User: The target is bacterial thioredoxin: MAIEVTNDSFQETLGANDLVLVDFWAPWCGPCKAMLPRLEELSTKVEGKAVVAKCNVDESPAPAQQYGVRSIPTLILFKKGQAVEQWVGVQEVATLEEKILSHSA

The starting binder is an antibody Fv: VH: EVQLVQSGRGLVRPGGSLRLSCAASGFTFSKYLMSWVRQGPGMGLEWVSTISASQLFTYYVDSVKGRFTISRDNSKDTLFLHMTSLRAEDTAVYYCAKTEEKDGELLGMDSWGQGTLVTVSS VL: DIVMTQSPSTLSASVGDRVTITCRASQSVGDDLAWYQQKPGKAPKLLMYKASTLQTGVPSRFSGSGSGTEFTLTISSLQTDDFATYYCQKYDGIPFTFGPGTKVEIK

Backbone model:
Amino acid sequence: MAIEVTNDSFQETLGANDLVLVDFWAPWCGPCKAMLPRLEELSTKVEGKAVVAKCNVDESPAPAQQYGVRSIPTLILFKKGQAVEQWVGVQEVATLEEKILSHSA
Amino acid sequence: EVQLVQSGRGLVRPGGSLRLSCAASGFTFSKYLMSWVRQGPGMGLEWVSTISASQLFTYYVDSVKGRFTISRDNSKDTLFLHMTSLRAEDTAVYYCAKTEEKDGELLGMDSWGQGTLVTVSS
Amino acid sequence: DIVMTQSPSTLSASVGDRVTITCRASQSVGDDLAWYQQKPGKAPKLLMYKASTLQTGVPSRFSGSGSGTEFTLTISSLQTDDFATYYCQKYDGIPFTFGPGTKVEIK
């Protein structure tokens, strides 16, 4: 359910959707793997309200560079293409869902 | 053909400094995680440091933190290890290695340099 | 920190023998485990990744199994080219810790 965004698709995804949560991750990042099942759960819970996406910082480094991501996992919530929330480290689904819903009203 | 060609051996005194290089060819260097792995005389392999493809993230084994700096120049396809405050226990053959990644998964260190002997001795 | 161990540390074997080397992680690494072969004076060579997938060009007499905390490398019929030191390595995340090695010697 979480979609993959790349160097080429990042801006298109932000432009096509009012709310996008992006998880910046890499396969060498142990804590990033704890977020995977949580992103799937979140994606189901916010279906129709926000797009949940992941961006591999090795395969697609440009978005991480653009937004100054220096630690992973990092999650950024975008509303109408602008960053409105940011989290560093593993996050609980409820925390992310609450903020997504607060921006959808 | 993937190749990793390392700088020549170094001899330094304790407390000294040395910079190792590893020149890559035969693959798109900027897409791959790069590491240094060392092997002391008669010893096993020890992971030393890793730098992400984008250069944004660097990691070190605890024994070298604050003394060693990994870097890369993606425009020249070259990996570096800058070593300072060298100690006798840093004596080792240092290998650079490329880690393969496919479909968001790591596939091990599939290419290795020939090794650079670093000797730290009075 | 995840501690990697290997057993035995050294084994003696003859050509044609079946050889099994064990690698153990102190915590689960899933299947993110690699095996390397190293001969004296040479760089390590990747044999296998994802616990059981052979690297291109590695003979089929090499096989691997395991997941989580316990892994084996098996050589079904030892050849002269197989006398070397073998290392496992976890790569489930940084750090990319190696096992201490298993030396396979001619009997």

Where do they meet?

Advisor: The site centres on target Trp28, surrounded by H:Leu33, H:Phe57, H:Tyr59, H:Leu106, L:Ile94 and L:Phe96. Target Lys33 faces the light chain, while the acidic Asp58 and Glu59 face the heavy chain. H: and L: mark these antibody chains, each numbered sequentially, and unprefixed residues belong to the target. All structures and outcomes here are computed from models of the interface, rather than measured. Each mutant is built from and compared with the incumbent, the best design so far.

User: What does H:Tyr59 to Met do?

Advisor: It is predicted to strengthen binding, and becomes the incumbent. Both side chains lie against Trp28 from CDR-H2, but flexible methionine may fit the indole ring more easily than rigid tyrosine. Elsewhere, H:Glu101 gains contact with Asp58, and H:Ser52 leaves Trp28.

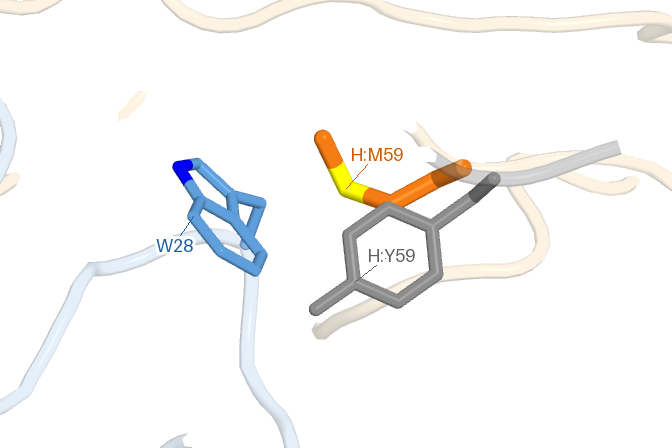
H:Tyr59 to Met beside Trp28, with the old side chain gray, the new one orange and the target blue. Each close-up shows one of several predicted models, with close polar atoms joined by dashes; the description keeps to bonds found in a majority of the models.

User: What about H:Met59 back to Tyr, with H:Gly104 to Asn and L:Ile94 to Pro?

Advisor: This mutant comes out behind. In CDR-L3, proline still touches Trp28 but lacks an amide hydrogen, and the backbone hydrogen bond there disappears. In CDR-H3, H:Asn104 trades a backbone bond to Glu59 for contact with Trp25 and Pro27, while H:Leu106 loses Pro27. Gains including a salt bridge from H:Glu105 to Lys33 apparently do not compensate, though no single substitution can be blamed.

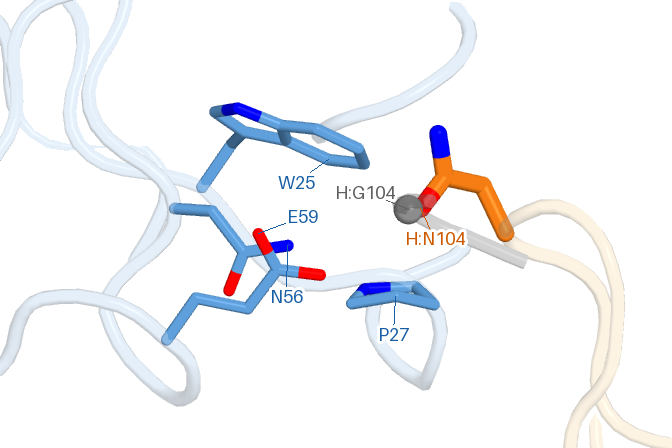
H:Gly104 to Asn, with target Trp25, Pro27, Asn56 and Glu59.

User: And H:Glu101 to Val?

Advisor: The prediction is about level, so the incumbent stays. This CDR-H3 glutamate touches Pro27 and Asp58 and hydrogen-bonds to Asn56, but carries negative charge close to Asp58 and Glu59. Valine makes no lasting contact, so relief from repulsion may offset the lost interactions.

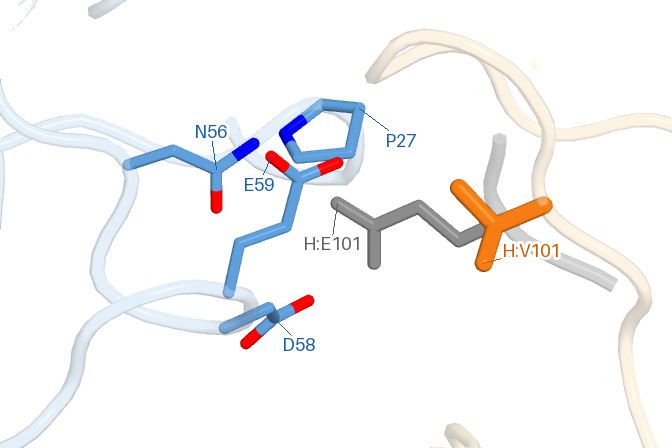
H:Glu101 to Val, with target Pro27, Asn56, Asp58 and Glu59.

User: How do H:Met59 to Lys, H:Gly104 to Val and L:Ile94 to Leu fare?

Advisor: Together they are expected to hurt. L:Leu94 preserves isoleucine's contacts, and H:Val104 swaps the Glu59 bond for contact with Trp25. However, H:Lys59 and L:Phe96 both fall away from Trp28, and H:Glu101 loses its packing. A thinner nonpolar shell around Trp28 is one plausible cause.

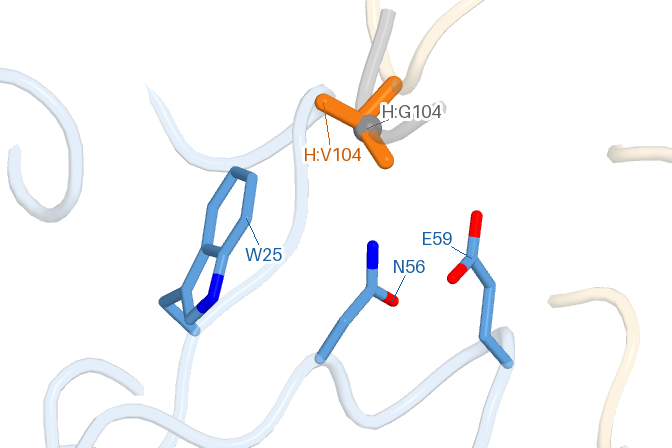
H:Gly104 to Val, with target Trp25, Asn56 and Glu59.

User: What happens with H:Leu106 to Thr?

Advisor: Binding is predicted to weaken. Leucine reaches from CDR-H3 to cover Pro27 and Trp28, whereas the shorter, more polar threonine only grazes them. These rings seem to need a longer hydrophobic partner.

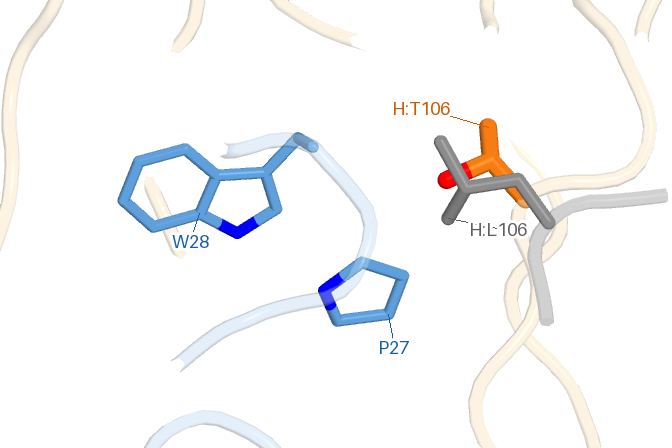
H:Leu106 to Thr beside target Pro27 and Trp28.

User: What of H:Leu33 to Ser, H:Glu101 to Asp and H:Gly104 to Asp?

Advisor: The combination falls behind in the prediction. In CDR-H1, serine gives up leucine's contact with Trp28. H:Asp101 loses glutamate's packing and hydrogen bond yet remains near the like-charged Glu59. H:Asp104 meets Trp25 and bonds to Asn56, but approaches acidic Glu4. Lost packing and repulsion could both contribute.

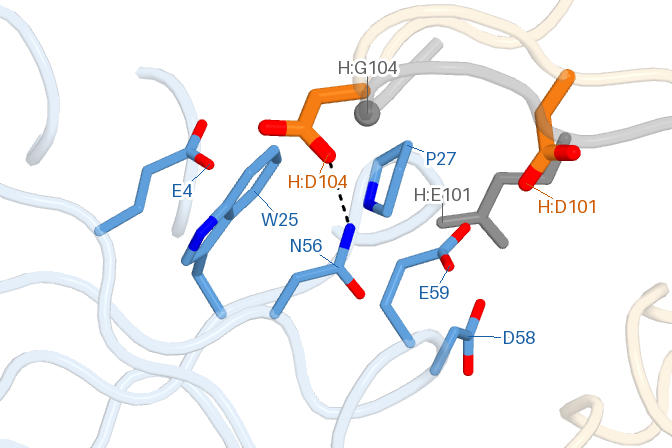
H:Gly104 to Asp and H:Glu101 to Asp, with target Glu4, Trp25, Asn56 and Glu59.

User: And H:Ser52 to Lys, H:Phe57 to Leu and L:Ile94 to Asp?

Advisor: These are expected to hurt greatly. The complex has no reliable predicted arrangement, so new contacts cannot explain why. In the incumbent, H:Ser52 skims Asp58, L:Ile94 lies against Trp28, and H:Phe57 in CDR-H2 spans Trp28, Val57, Arg70, Ser71 and Ile72. Removing that ring while adding charges nearby may disrupt the hydrophobic centre.

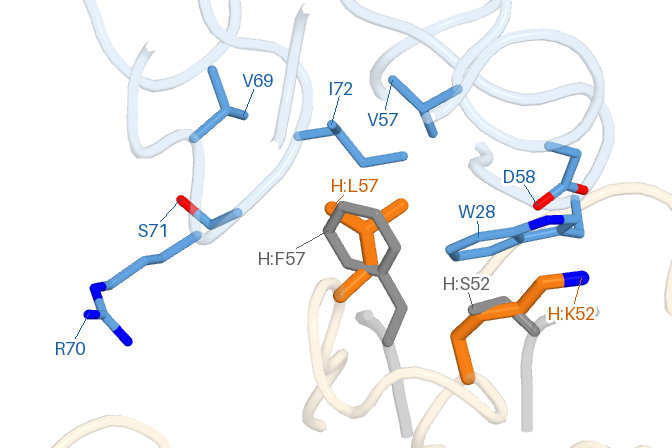
H:Phe57 to Leu and H:Ser52 to Lys, with target Trp28, Val57, Asp58 and Val69 through Ile72.

User: Does H:Asp103 to Asn matter?

Advisor: It comes out about even and is not kept. Either residue only brushes Glu59 from CDR-H3, probably too lightly for removing the charge to matter.

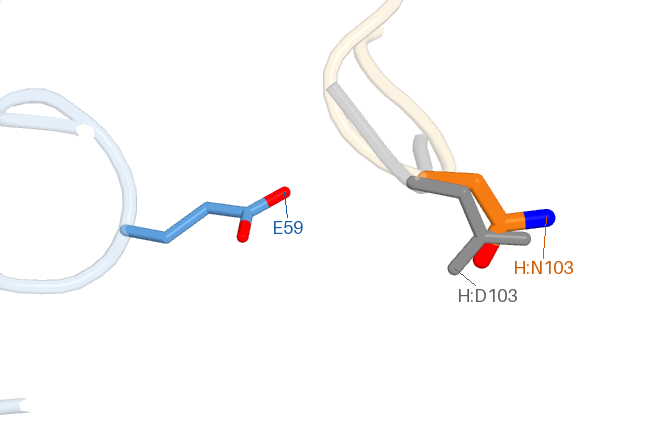
H:Asp103 to Asn near target Glu59.

User: What about L:Gly93 to Asp?

Advisor: Predicted binding is essentially unchanged, and the incumbent stands. Glycine hardly engages the target, while aspartate rests against Gly30 and hydrogen-bonds to its backbone. Neighbouring L:Ile94 loses its backbone bond to Trp28, so gain and loss may cancel.

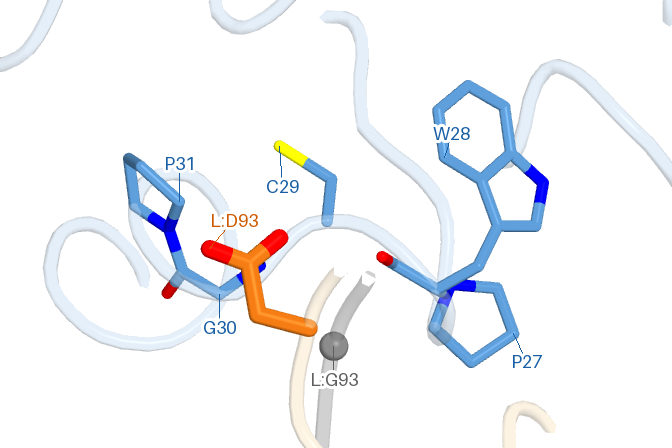
L:Gly93 to Asp beside target Pro27 through Pro31.

User: How about H:Ala53 to Gly with L:Asp32 to Glu?

Advisor: The pair is expected to help, and both substitutions enter the incumbent. Neither residue at H:53 holds a steady contact here, and either acid in CDR-L1 forms a salt bridge with Lys33, so the contacts do not explain the gain. Glutamate's longer reach or glycine's backbone freedom might contribute.

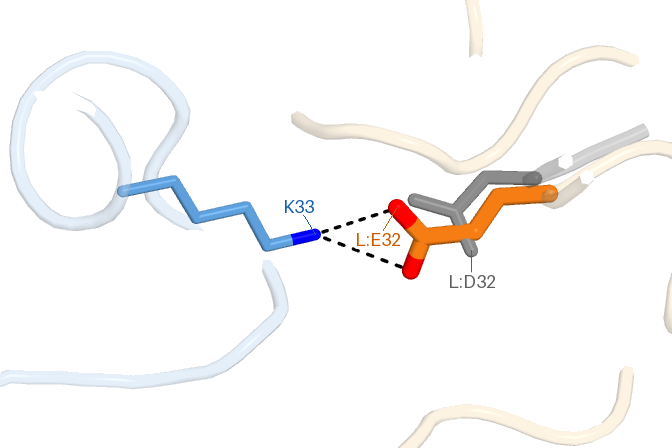
L:Asp32 to Glu beside target Lys33.

User: What do H:Glu101 to Phe, L:Glu32 to Arg and L:Ile94 to Phe do?

Advisor: They are predicted to weaken binding sharply. None of the new residues keeps a stable contact. Arginine removes the Lys33 salt bridge and may repel that lysine, while the phenylalanines may be too bulky. The losses spread to the backbone bonds from H:Gly104 to Glu59 and L:Asp92 to Lys33, and to the contact of H:Leu106 with Pro27.

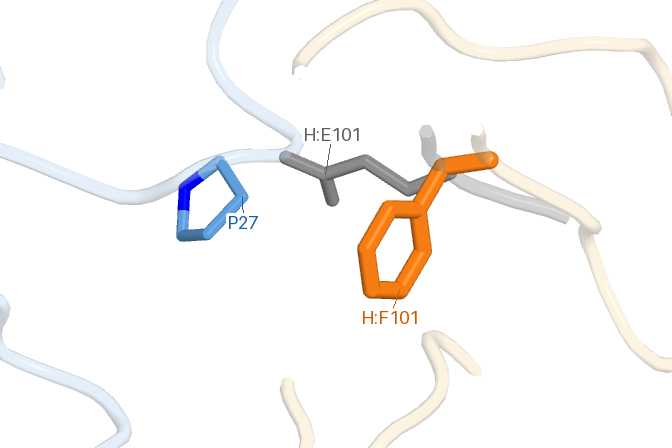
H:Glu101 to Phe near target Pro27, with the old binder overlaid on the new pose.

User: And H:Gly104 to Asp alone?

Advisor: It is roughly a tie, leaving the incumbent in place. Aspartate replaces the Glu59 backbone bond with Trp25 packing and a hydrogen bond to Asn56. The lost bond and the nearby negative charge of Glu4 may balance those gains.

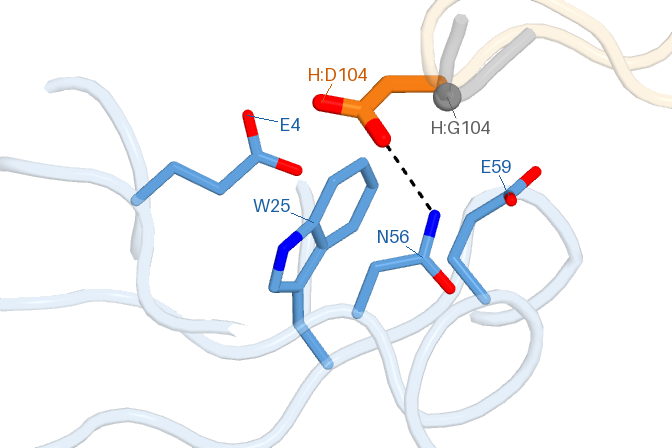
H:Gly104 to Asp, with target Glu4, Trp25, Asn56 and Glu59.

User: What if H:Ser52 to Thr, H:Gly104 to Asp and L:Gly93 to Asp come together?

Advisor: This mutant comes out ahead and becomes the incumbent. Threonine, with its extra methyl group, reaches Trp28, and H:Leu56 gains Pro61. The aspartates repeat their earlier trades, including loss of the L:Ile94 backbone bond. Since each was neutral separately, threonine is a plausible contributor, but it is not tested alone and the gain may need the combination.

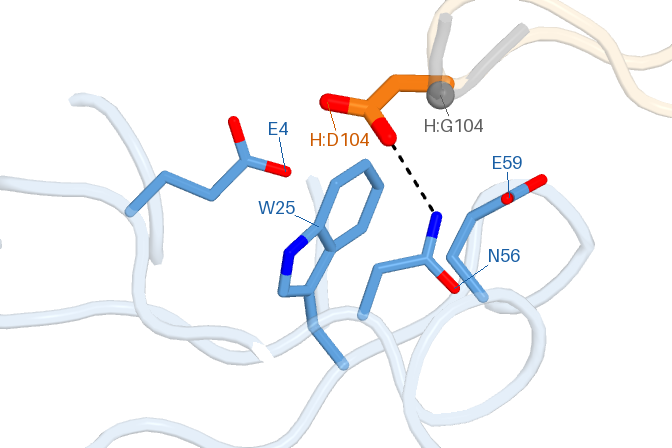
H:Gly104 to Asp among target Glu4, Trp25, Asn56 and Glu59.

User: What does H:Asp104 to Asn change?

Advisor: Little in the prediction, so aspartate stays. Asparagine keeps the Trp25 contact and Asn56 bond without placing a charge near Glu4, which suggests that any repulsion there is minor.

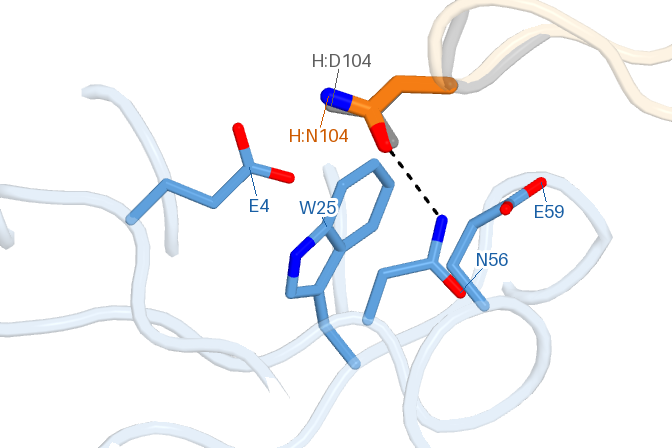
H:Asp104 to Asn, with target Glu4, Trp25, Asn56 and Glu59.

User: And H:Ser54 to Leu with H:Asp104 to Met?

Advisor: That pair comes out far behind. In CDR-H2, leucine touches Pro61 just as serine does. Methionine meets Trp25 and Lys54 but drops the Asn56 hydrogen bond. Larger nonpolar groups may suit these spots poorly, though the contacts do not account for so large a loss.

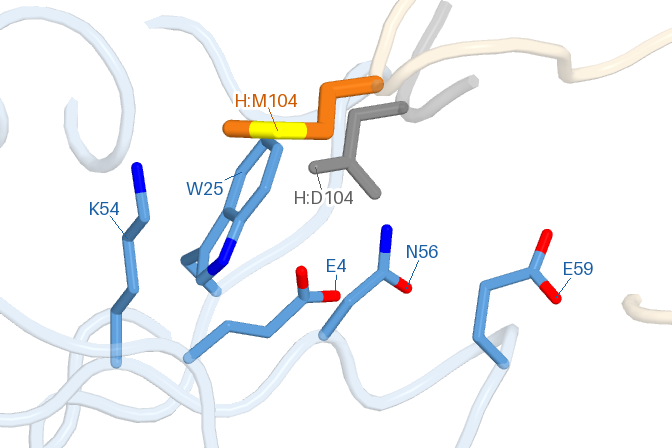
H:Asp104 to Met, with target Trp25, Lys54 and Asn56.

User: How do H:Leu33 to Val, H:Leu106 to Thr and L:Asp93 back to Gly fare?

Advisor: They are expected to hurt. Both shortened heavy-chain residues only skim Trp28, and H:Glu101 loses its Asn56 bond. Glycine gives up the Gly30 bond while L:Ile94 regains its hold on Trp28. The result agrees with H:Leu106 to Thr alone, but the share of each substitution is unknown.

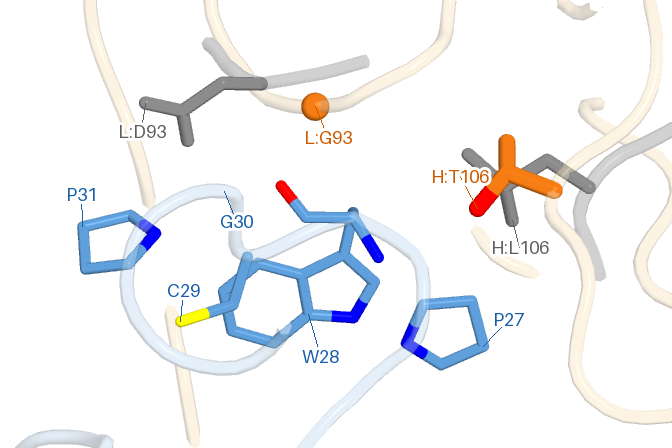
L:Asp93 to Gly and H:Leu106 to Thr beside target Pro27 through Pro31.

User: What about H:Phe57 to Ile with L:Asp93 to Asn?

Advisor: Weaker binding is predicted. Asparagine preserves the Gly30 interactions. Isoleucine retains Trp28, Arg70 and Ile72 but misses Val57 and Ser71, and H:Leu56 shifts from Pro61 to Ala64. Incomplete filling of the ring's space is a likely factor, although the lost charge could also matter.

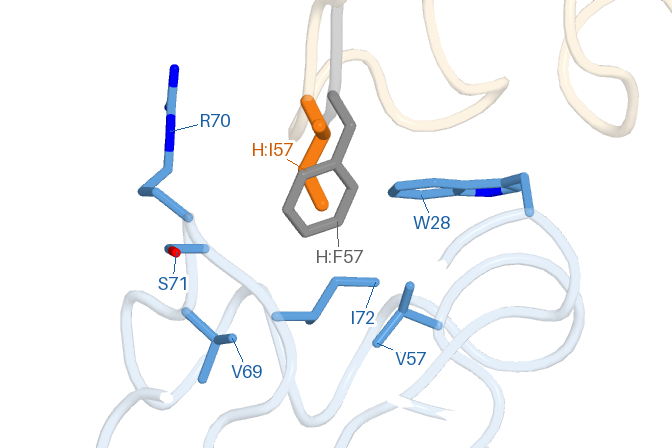
H:Phe57 to Ile, with target Trp28, Val57 and Val69 through Ile72.

User: And H:Phe57 to Ser?

Advisor: This is predicted to weaken binding greatly. Serine touches only Trp28, leaving Val57, Arg70, Ser71 and Ile72 without their partner. As a lone substitution, it points to the broad aromatic ring as a major anchor.

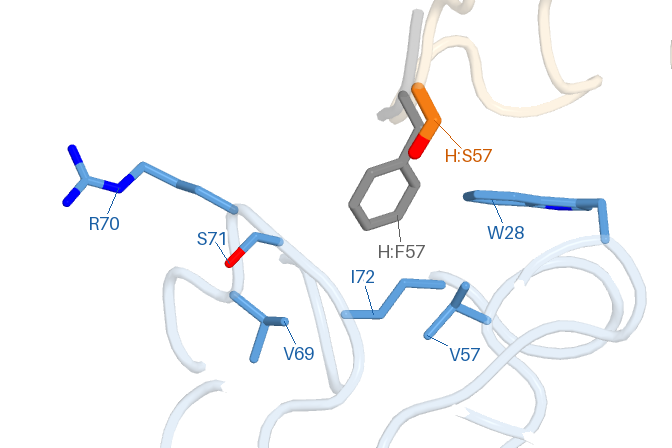
H:Phe57 to Ser, with target Trp28, Val57 and Val69 through Ile72.

User: Which design is best overall?

Advisor: The last incumbent, which comes out far ahead of the start and has a confidently predicted interface. It carries H:Ser52 to Thr, H:Ala53 to Gly, H:Tyr59 to Met, H:Gly104 to Asp, L:Asp32 to Glu and L:Gly93 to Asp.

Its sequence is: VH: EVQLVQSGRGLVRPGGSLRLSCAASGFTFSKYLMSWVRQGPGMGLEWVSTITGSQLFTMYVDSVKGRFTISRDNSKDTLFLHMTSLRAEDTAVYYCAKTEEKDDELLGMDSWGQGTLVTVSS VL: DIVMTQSPSTLSASVGDRVTITCRASQSVGDELAWYQQKPGKAPKLLMYKASTLQTGVPSRFSGSGSGTEFTLTISSLQTDDFATYYCQKYDDIPFTFGPGTKVEIK

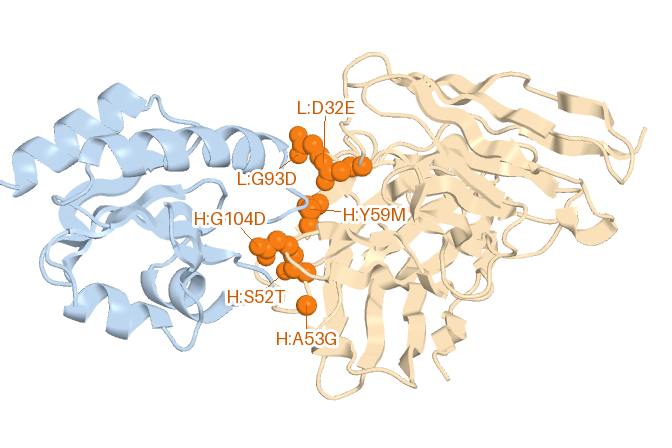
The final complex, with thioredoxin pale blue, the binder pale orange and side chains that differ from the start as orange spheres.

User: What does this target want from a binder?

Advisor: The predictions favor a close, largely nonpolar enclosure of Trp28. That means phenylalanine at H:57, reaching across to Val57 and Arg70 through Ile72, leucine at H:106 over Pro27, and methionine rather than tyrosine at H:59. H:Leu33, H:Thr52 and L:Phe96 complete the enclosure, though their separate contributions are untested.

Around it, the favored design places an acid at L:32 against Lys33 and short hydrogen-bonding side chains at H:104 and L:93, facing Asn56 and the Gly30 backbone. This rim has some latitude: valine at H:101 and asparagine at H:103 or H:104 change little, and a new hydrogen bond may simply displace another.

Above all, the predictions argue against small polar residues at H:57 and H:106. With less certainty, because the substitutions come in groups, they also disfavor shrinking H:Leu33, adding charges around Trp28, facing Lys33 with a positive residue, putting proline or phenylalanine at L:94, and pairing bulky nonpolar side chains at H:54 and H:104.